Q: What is the target?

A: It is a Wzt C-terminal domain-containing protein from Bacillales, and the sequence may cover just one domain. The binder is a nanobody.

Q: Here is the target: MINSITICENITKEFKSINEKKIFTPKDAHVCALIELSKIEEDTYINIEWTIDDSKQEIIGIYQLPLIGKEDNSRFAVAGLDIQLLLSENIIYKTSQIKVTVYLDSNIEYKISNDFIVKPYIAYKGNKIKSINLHTSSKEWEI

And the starting nanobody, with each chain numbered sequentially: QVQLVESGGGLVQPGRSLRLSCAASGYTFRIFLMAWYRQAPGKQRELVASISIDGSTNYADSVKGRFTISRDNGKNTVYLQMNSLKPEDTAVYYCNVGASSYWGQGTQVTVSS

The two are predicted to dock like this:
């Protein structure tokens, strides 16, 4: 079963989250999801889907991995979402809530989700902020 | 909801050409790798061609030089141009969003004299 999804900046080789947070900006390269699993006793697939959590519910990331069944196991899955790609392709152009949904093919009715915010700009005390509309433009701005 | 709809299959003579299309919806098409797979009767499904978001392509050895994968991000469509068709190319052809559970229903290609 799927026990939890932790949203963070990075994950160690030992499957520990680094800097859990709910808000991501153009300073972030990616979002990490650390997924805790237990009692995967039959062979199945894990599915990880990232959506913009608005009226369209558009899928912006999909990942599927095989899981080999084992008795009395605990394990982790790791997934990432490329923030720089989403910004450079203008897929995220305003502050957006993103939902990550995880489910197993062996039990598609049991889905676990978590969410976070992506801001397509770097907010600060306000006087020199420019919106980031294109990948190249974001590199040239004075903050 | 992700939907993939293949079309363009049919019965053709050896040496002829077909163009397959896959119309996609329910996801941000332009940022996903897209792939064509095929499955002949009694055989496992195999990768035929893939196209990444930057337009880079990859082909199975059995189709290199004969098949061309392409995409139109404005139309959310991926194509497979199949030239110099052989009886060995007979299969159901499937469109896939790369590394996912989302598949089309398939289109039959039959190459027979």
């Amino acid at each position: 079963m799927i026990n939890s999804i932790t949203i963070c900046e990075n994950i160690t080789k030992e499957f520990k989250s680094i800097n859990e947070k709910k808000i991501f900006t153009p300073k972030d390269a990616h979002v990490c999801a650390l997924i805790e699993l237990s009692k995967i006793e039959e062979d199945t697939y894990i599915n990880i889907e990232w959506t913009i959590d608005d009226s369209k519910q558009e899928i912006i990331g999909i990942y599927q991995l095989p899981l080999i069944g084992k008795e009395d196991n605990s394990r982790f899955a790791v997934a990432g979402l490329d923030i720089q790609l989403l910004l450079s392709e203008n897929i995220i152009y305003k502050t957006s809530q993103i939902k990550v949904t995880v489910y197993l093919d062996s039990n598609i009715e049991y889905k676990i989700s978590n969410d976070f915010i992506v801001k397509p700009y770097i907010a600060y005390k306000g006087n020199k902020i420019k919106s980031i509309n294109l990948h190249t433009s974001s590199k040239e701005w004075e903050i | 909801q992700v939907q993939l709809v293949e079309s363009g299959g049919g019965l053709v003579q050896p040496g002829r050409s077909l163009r397959l299309s896959c119309a996609a919806s329910g996801y941000t098409f332009r940022i996903f790798l897209m792939a064509w797979y095929r499955q002949a009767p009694g055989k496992q499904r195999e990768l035929v061609a893939s196209i990444s978001i930057d337009g880079s392509t990859n082909y199975a050895d059995s189709v290199k030089g004969r098949f061309t994968i392409s995409r139109d991000n404005g139309k959310n469509t991926v194509y497979l141009q199949m030239n110099s068709l052989k009886p060995e190319d007979t299969a159901v052809y499937y469109c896939n969003v790369g590394a996912s559970s989302y598949w089309g229903q398939g289109t039959q290609v039959t190459v027979s004299s």

Where does it sit?

A: Every structure and outcome here is a prediction, and nothing has been measured. The site spans the target's E58 to Q64 stretch, neighbouring strand residues such as E49, and a patch formed by L85, E89 and I91. The nanobody's CDR1 lies along that stretch and reaches the patch, while CDR3 sits by the target's I62, Q64 and E49.

Q: Each mutant is compared with the parent, the best design so far. What does T28Y in the nanobody's CDR1 do?

A: T28 hydrogen-bonds to the target's E58 and the I59 backbone, and packs against E58 and I91. Predicted affinity is about the same, so the parent stays. Tyrosine keeps the backbone pairing with I59 and adds contact with the target's I52 and I60, which may offset the lost side-chain hydrogen bonding.

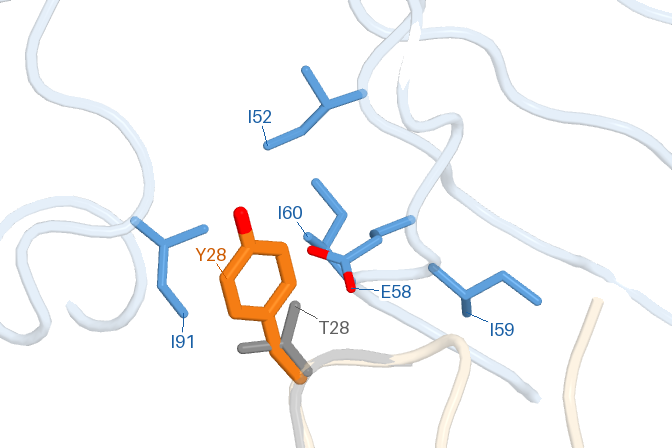
T28Y near the target's I52, E58, I59, I60 and I91, with the old side chain gray, the new one orange and target residues blue. Throughout, dashed lines are the polar contacts of just the one model drawn; the discussion ignores those that don't recur across predictions.

Q: And T28V?

A: This replaces the same threonine, with its bonds to the target's E58 and I59. The modelled interaction gets stronger, and this becomes the parent. Valine keeps the backbone pairing and packs against the target's E58, I60 and I91. It has threonine's shape with a methyl in place of the hydroxyl, which probably suits the neighbouring isoleucines.

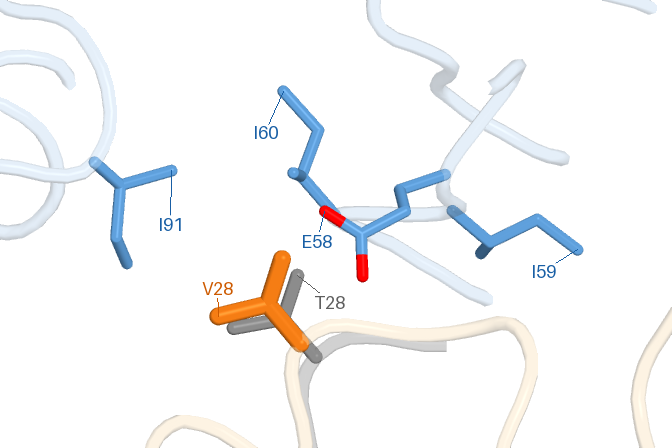
T28V beside the target's E58, I59, I60 and I91.

Q: What about G26R?

A: G26, in CDR1, makes a backbone hydrogen bond with the target's I59. Predicted affinity is far lower, and the swap is dropped. No reliable pose emerges. Glycine may allow a backbone shape or close approach that arginine cannot.

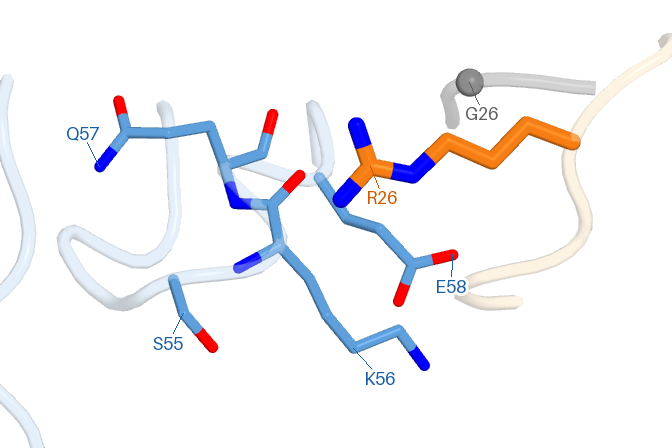
G26R laid onto the parent's pose, near the target's S55, K56, Q57 and E58.

Q: How does I31N fare with Y102V?

A: I31, in CDR1, rests against the target's I60, L85, E89 and I91. Y102, in CDR3, hydrogen-bonds to the target's E49 and packs on E49 and I62. The mutant underperforms in silico and is set aside. Its placement is uncertain. Asparagine brings a polar group to a mostly oily patch, and valine cannot bond to E49, so either could be responsible.

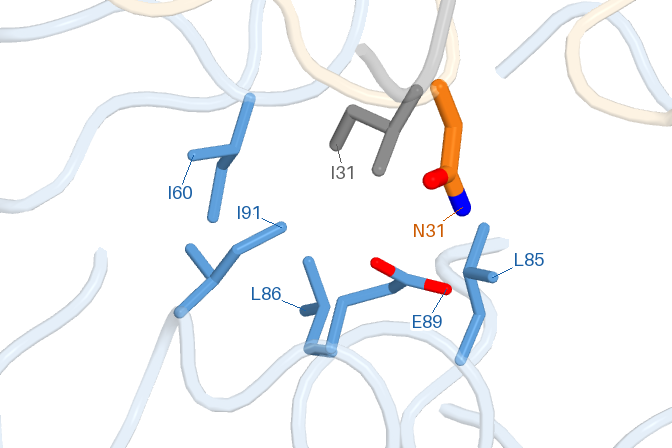
I31N laid onto the parent's pose, among the target's I60, L85, L86, E89 and I91.

Q: And I31V alone?

A: Again the starting point is isoleucine against the target's I60, L85, E89 and I91. The predicted effect is negative, so I31 stays. Valine touches E89 and I91 but loses I60 and L85. Being one carbon shorter, it probably fills the patch less well.

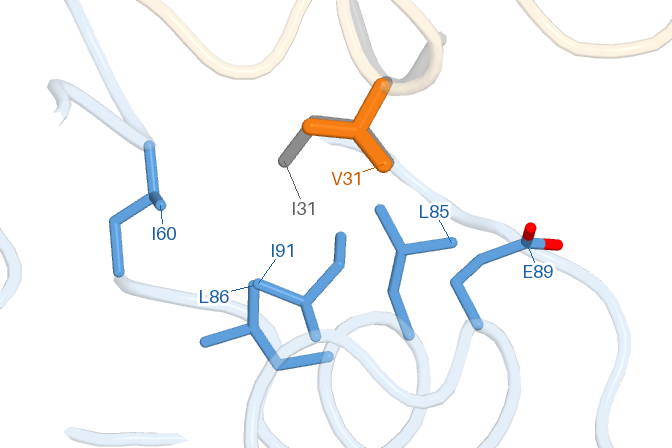
I31V with the target's I60, L85, L86, E89 and I91.

Q: What happens with Y27L and F32L?

A: Both are in CDR1. Y27 lies against the target's I59, and F32 covers I59 through I62. This pair outperforms in silico, and both swaps enter the parent. L27 still packs on I59, L32 only grazes its old partners, and the nanobody's framework residue V2 now meets I59. Smaller side chains may let the loop settle differently, but the contacts do not show which swap matters.

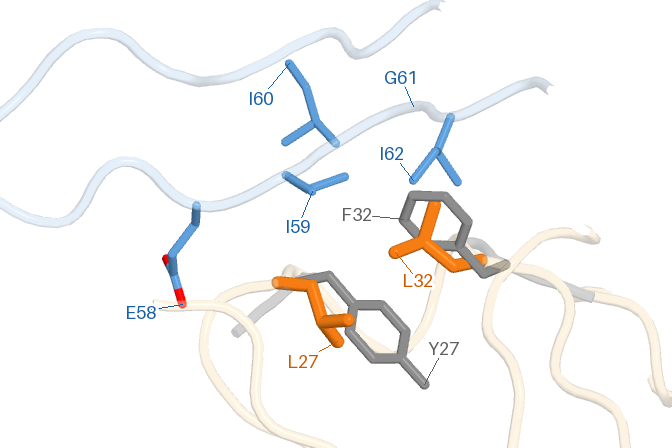
Y27L and F32L along the target's E58 to I62.

Q: What about L32Q with S100T?

A: L32 brushes the target's I59 to I62, and S100, in CDR3, packs against I62. The modelled interaction gets much weaker, and neither swap is kept. There is no dependable pose. Glutamine may be too polar for this surface, or threonine's extra methyl may crowd I62.

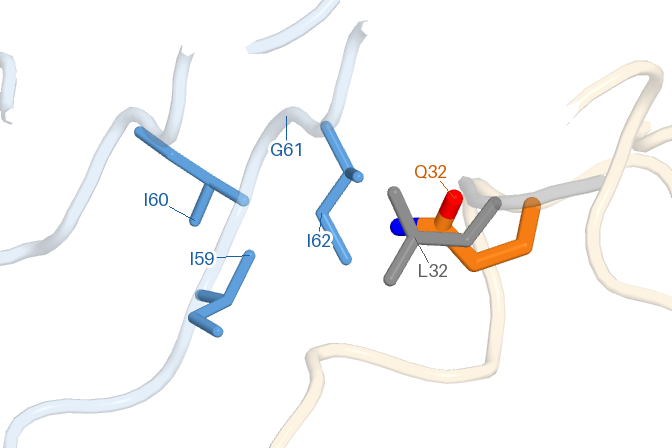
L32Q beside the target's I59, I60, G61 and I62.

Q: And V28T with I31V?

A: V28 packs on the target's E58, I60 and I91 and pairs with the I59 backbone, while I31 contacts I60, L85, E89 and I91. Predicted affinity is lower, leaving the parent unchanged. T28 regains the E58 hydrogen bond but loses I60, and V31 keeps all of isoleucine's partners this time. The result agrees with the earlier single swaps, though each one's share is unclear.

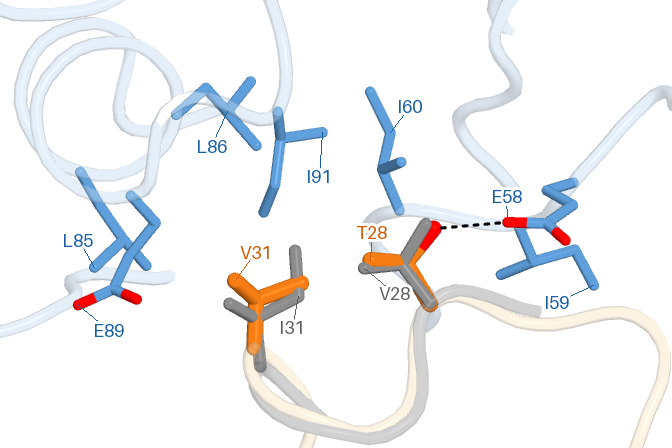
V28T and I31V near the target's E58, I59, I60, L85, E89 and I91.

Q: How about L27Y with S100G?

A: L27 sits against the target's I59, and S100 against I62. The predicted effect is strongly negative, so both are discarded. The complex cannot be placed with confidence. Glycine removes a side chain and may loosen CDR3. Tyrosine was workable at 27 alongside F32, but might fit differently alongside L32.

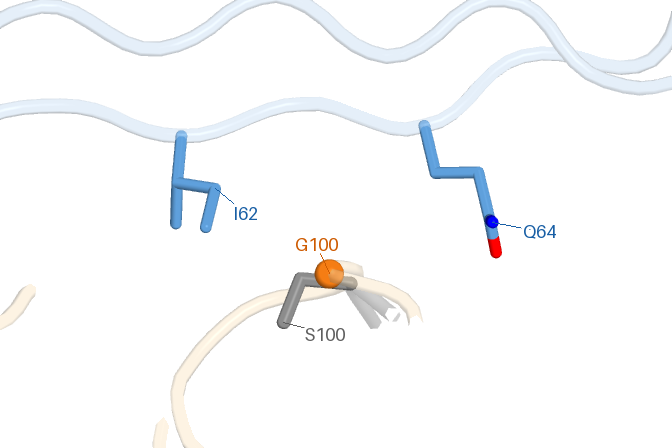
S100G laid onto the parent's pose, by the target's I62 and Q64.

Q: What do L27D and I31V do?

A: L27 touches the target's I59, and I31 the patch around L85 and I91. This mutant underperforms badly in silico and is not carried forward. No trustworthy pose results. Aspartate puts a negative charge by oily I59 and near the target's acidic E58, plausibly adding to the cost already seen for I31V.

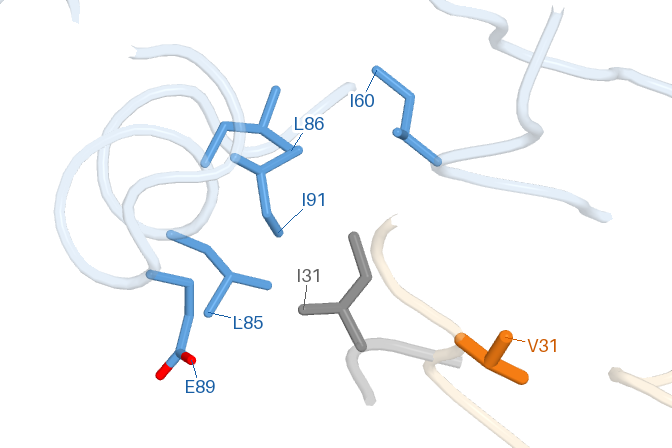
I31V laid onto the parent's pose, with the target's I60, L85, L86, E89 and I91.

Q: What about G98S in CDR3?

A: G98 makes only faint contact with the target's I62. The modelled interaction is essentially unchanged, and the parent stands. Serine packs against I62, but that small addition seems insufficient by itself.

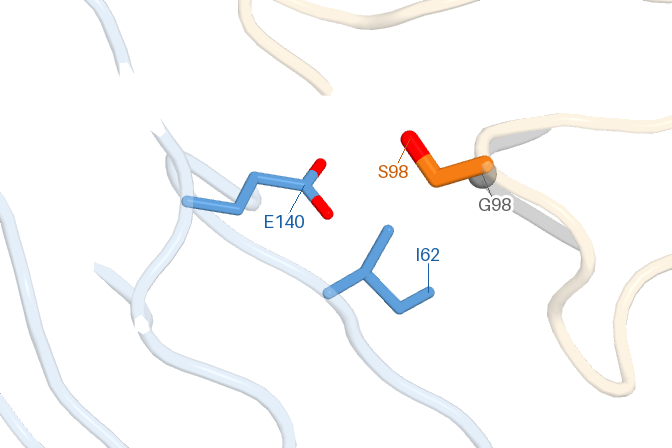
G98S with the target's I62 and E140.

Q: And L27Y with S101V?

A: L27 packs on the target's I59, and S101, in CDR3, hydrogen-bonds to the target's Y103. Predicted affinity is much lower, so the pair is dropped. The pose is unresolved. Valine cannot make serine's side-chain hydrogen bond, though L27Y could also be responsible.

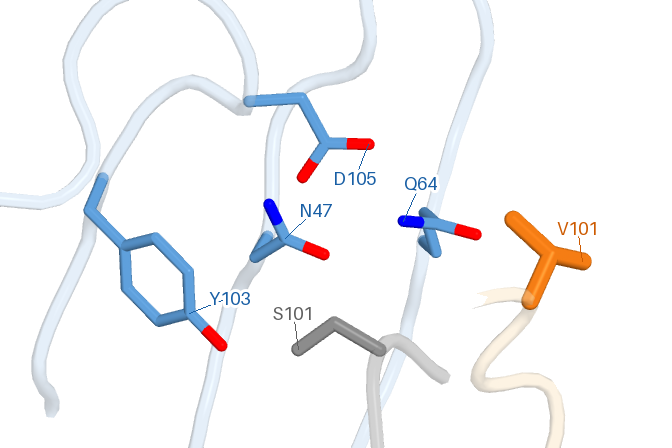
S101V laid onto the parent's pose, near the target's N47, Q64, Y103 and D105.

Q: What about L27Y with S100P?

A: The old residues contact the target's I59 and I62, respectively. The modelled interaction gets far weaker, and the parent is retained. Again no convincing pose appears. Proline may distort CDR3. However, L27Y recurs in these losses without being tested alone, so it could be their common cause.

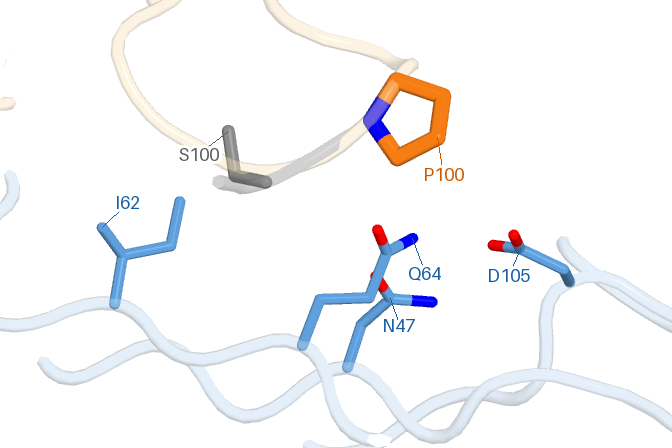
S100P laid onto the parent's pose, near the target's N47, I62, Q64 and D105.

Q: How does G98S fare with S101N?

A: G98 skims the target's I62, and S101 bonds to the target's Y103. The predicted effect is positive, making this the new parent. N101 hydrogen-bonds to the target's Q64, Y103 and D105, while S98 and the nanobody's V97 pack on I62. Since G98S alone changed little, the gain probably comes from asparagine's longer, more versatile polar side chain, perhaps helped by S98.

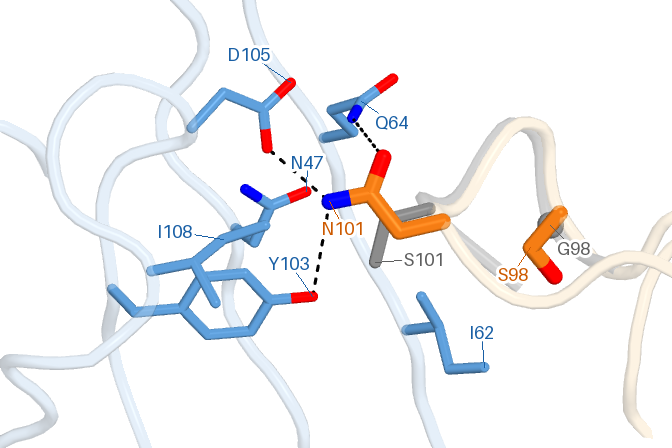
G98S and S101N with the target's N47, I62, Q64, Y103 and D105.

Q: And Y102K?

A: Y102 hydrogen-bonds to the target's E49 and packs against E49, I59 and I62. Predicted affinity is higher, and the swap is kept. Lysine forms a salt bridge with E49 and still lies against I62. The nanobody's N101 loses its bonds to Q64 and D105 but gains contact with the target's N47. The charge pairing likely outweighs those losses.

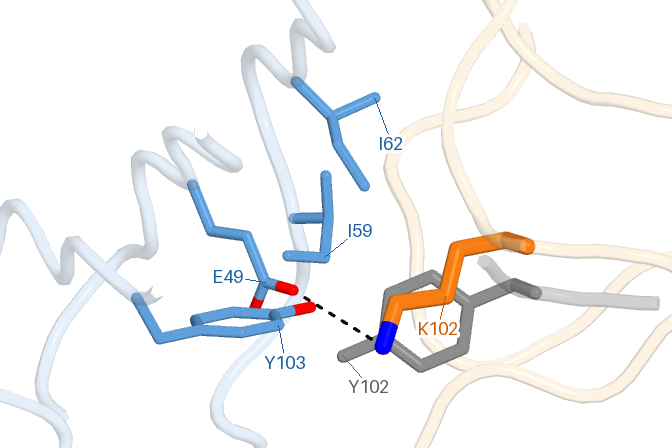
Y102K beside the target's E49, I59, I62 and Y103.

Q: Which design is best overall?

A: The one carrying Y27L, T28V, F32L, G98S, S101N and Y102K. It far outperforms the start in silico, and its predicted interface is confident.

Its sequence is: QVQLVESGGGLVQPGRSLRLSCAASGLVFRILLMAWYRQAPGKQRELVASISIDGSTNYADSVKGRFTISRDNGKNTVYLQMNSLKPEDTAVYYCNVSASNKWGQGTQVTVSS

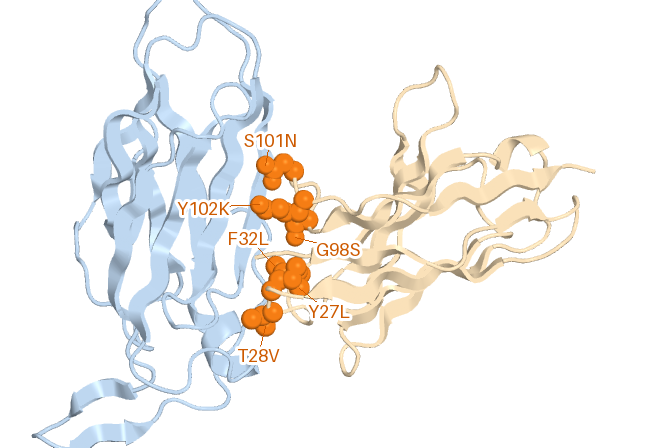
The whole final complex, with the target pale blue, the nanobody pale orange and side chains that differ from the start as orange spheres.

Q: What does this target want from a binder?

A: In CDR1, the predictions favor glycine at 26 and compact, hydrophobic valine at 28, both pairing with the target's I59 backbone. They favor isoleucine at 31 against the target's I60, L85 and I91, and leucines at 27 and 32, supported only as a pair. The nanobody's R30, with its salt bridge to the target's E89, and I53, against L85, also contribute contacts but were never varied.

In CDR3, they favor small residues at 98 and 100 against the target's I62, asparagine at 101 to hydrogen-bond with the target's N47 and Y103, and positively charged lysine at 102 facing E49.

They argue against arginine at 26 and shortening I31. Polar swaps at 27, 31 or 32, restoring Y27, replacing S100, and valine at 101 or 102 also call for caution, although those lost only in combinations.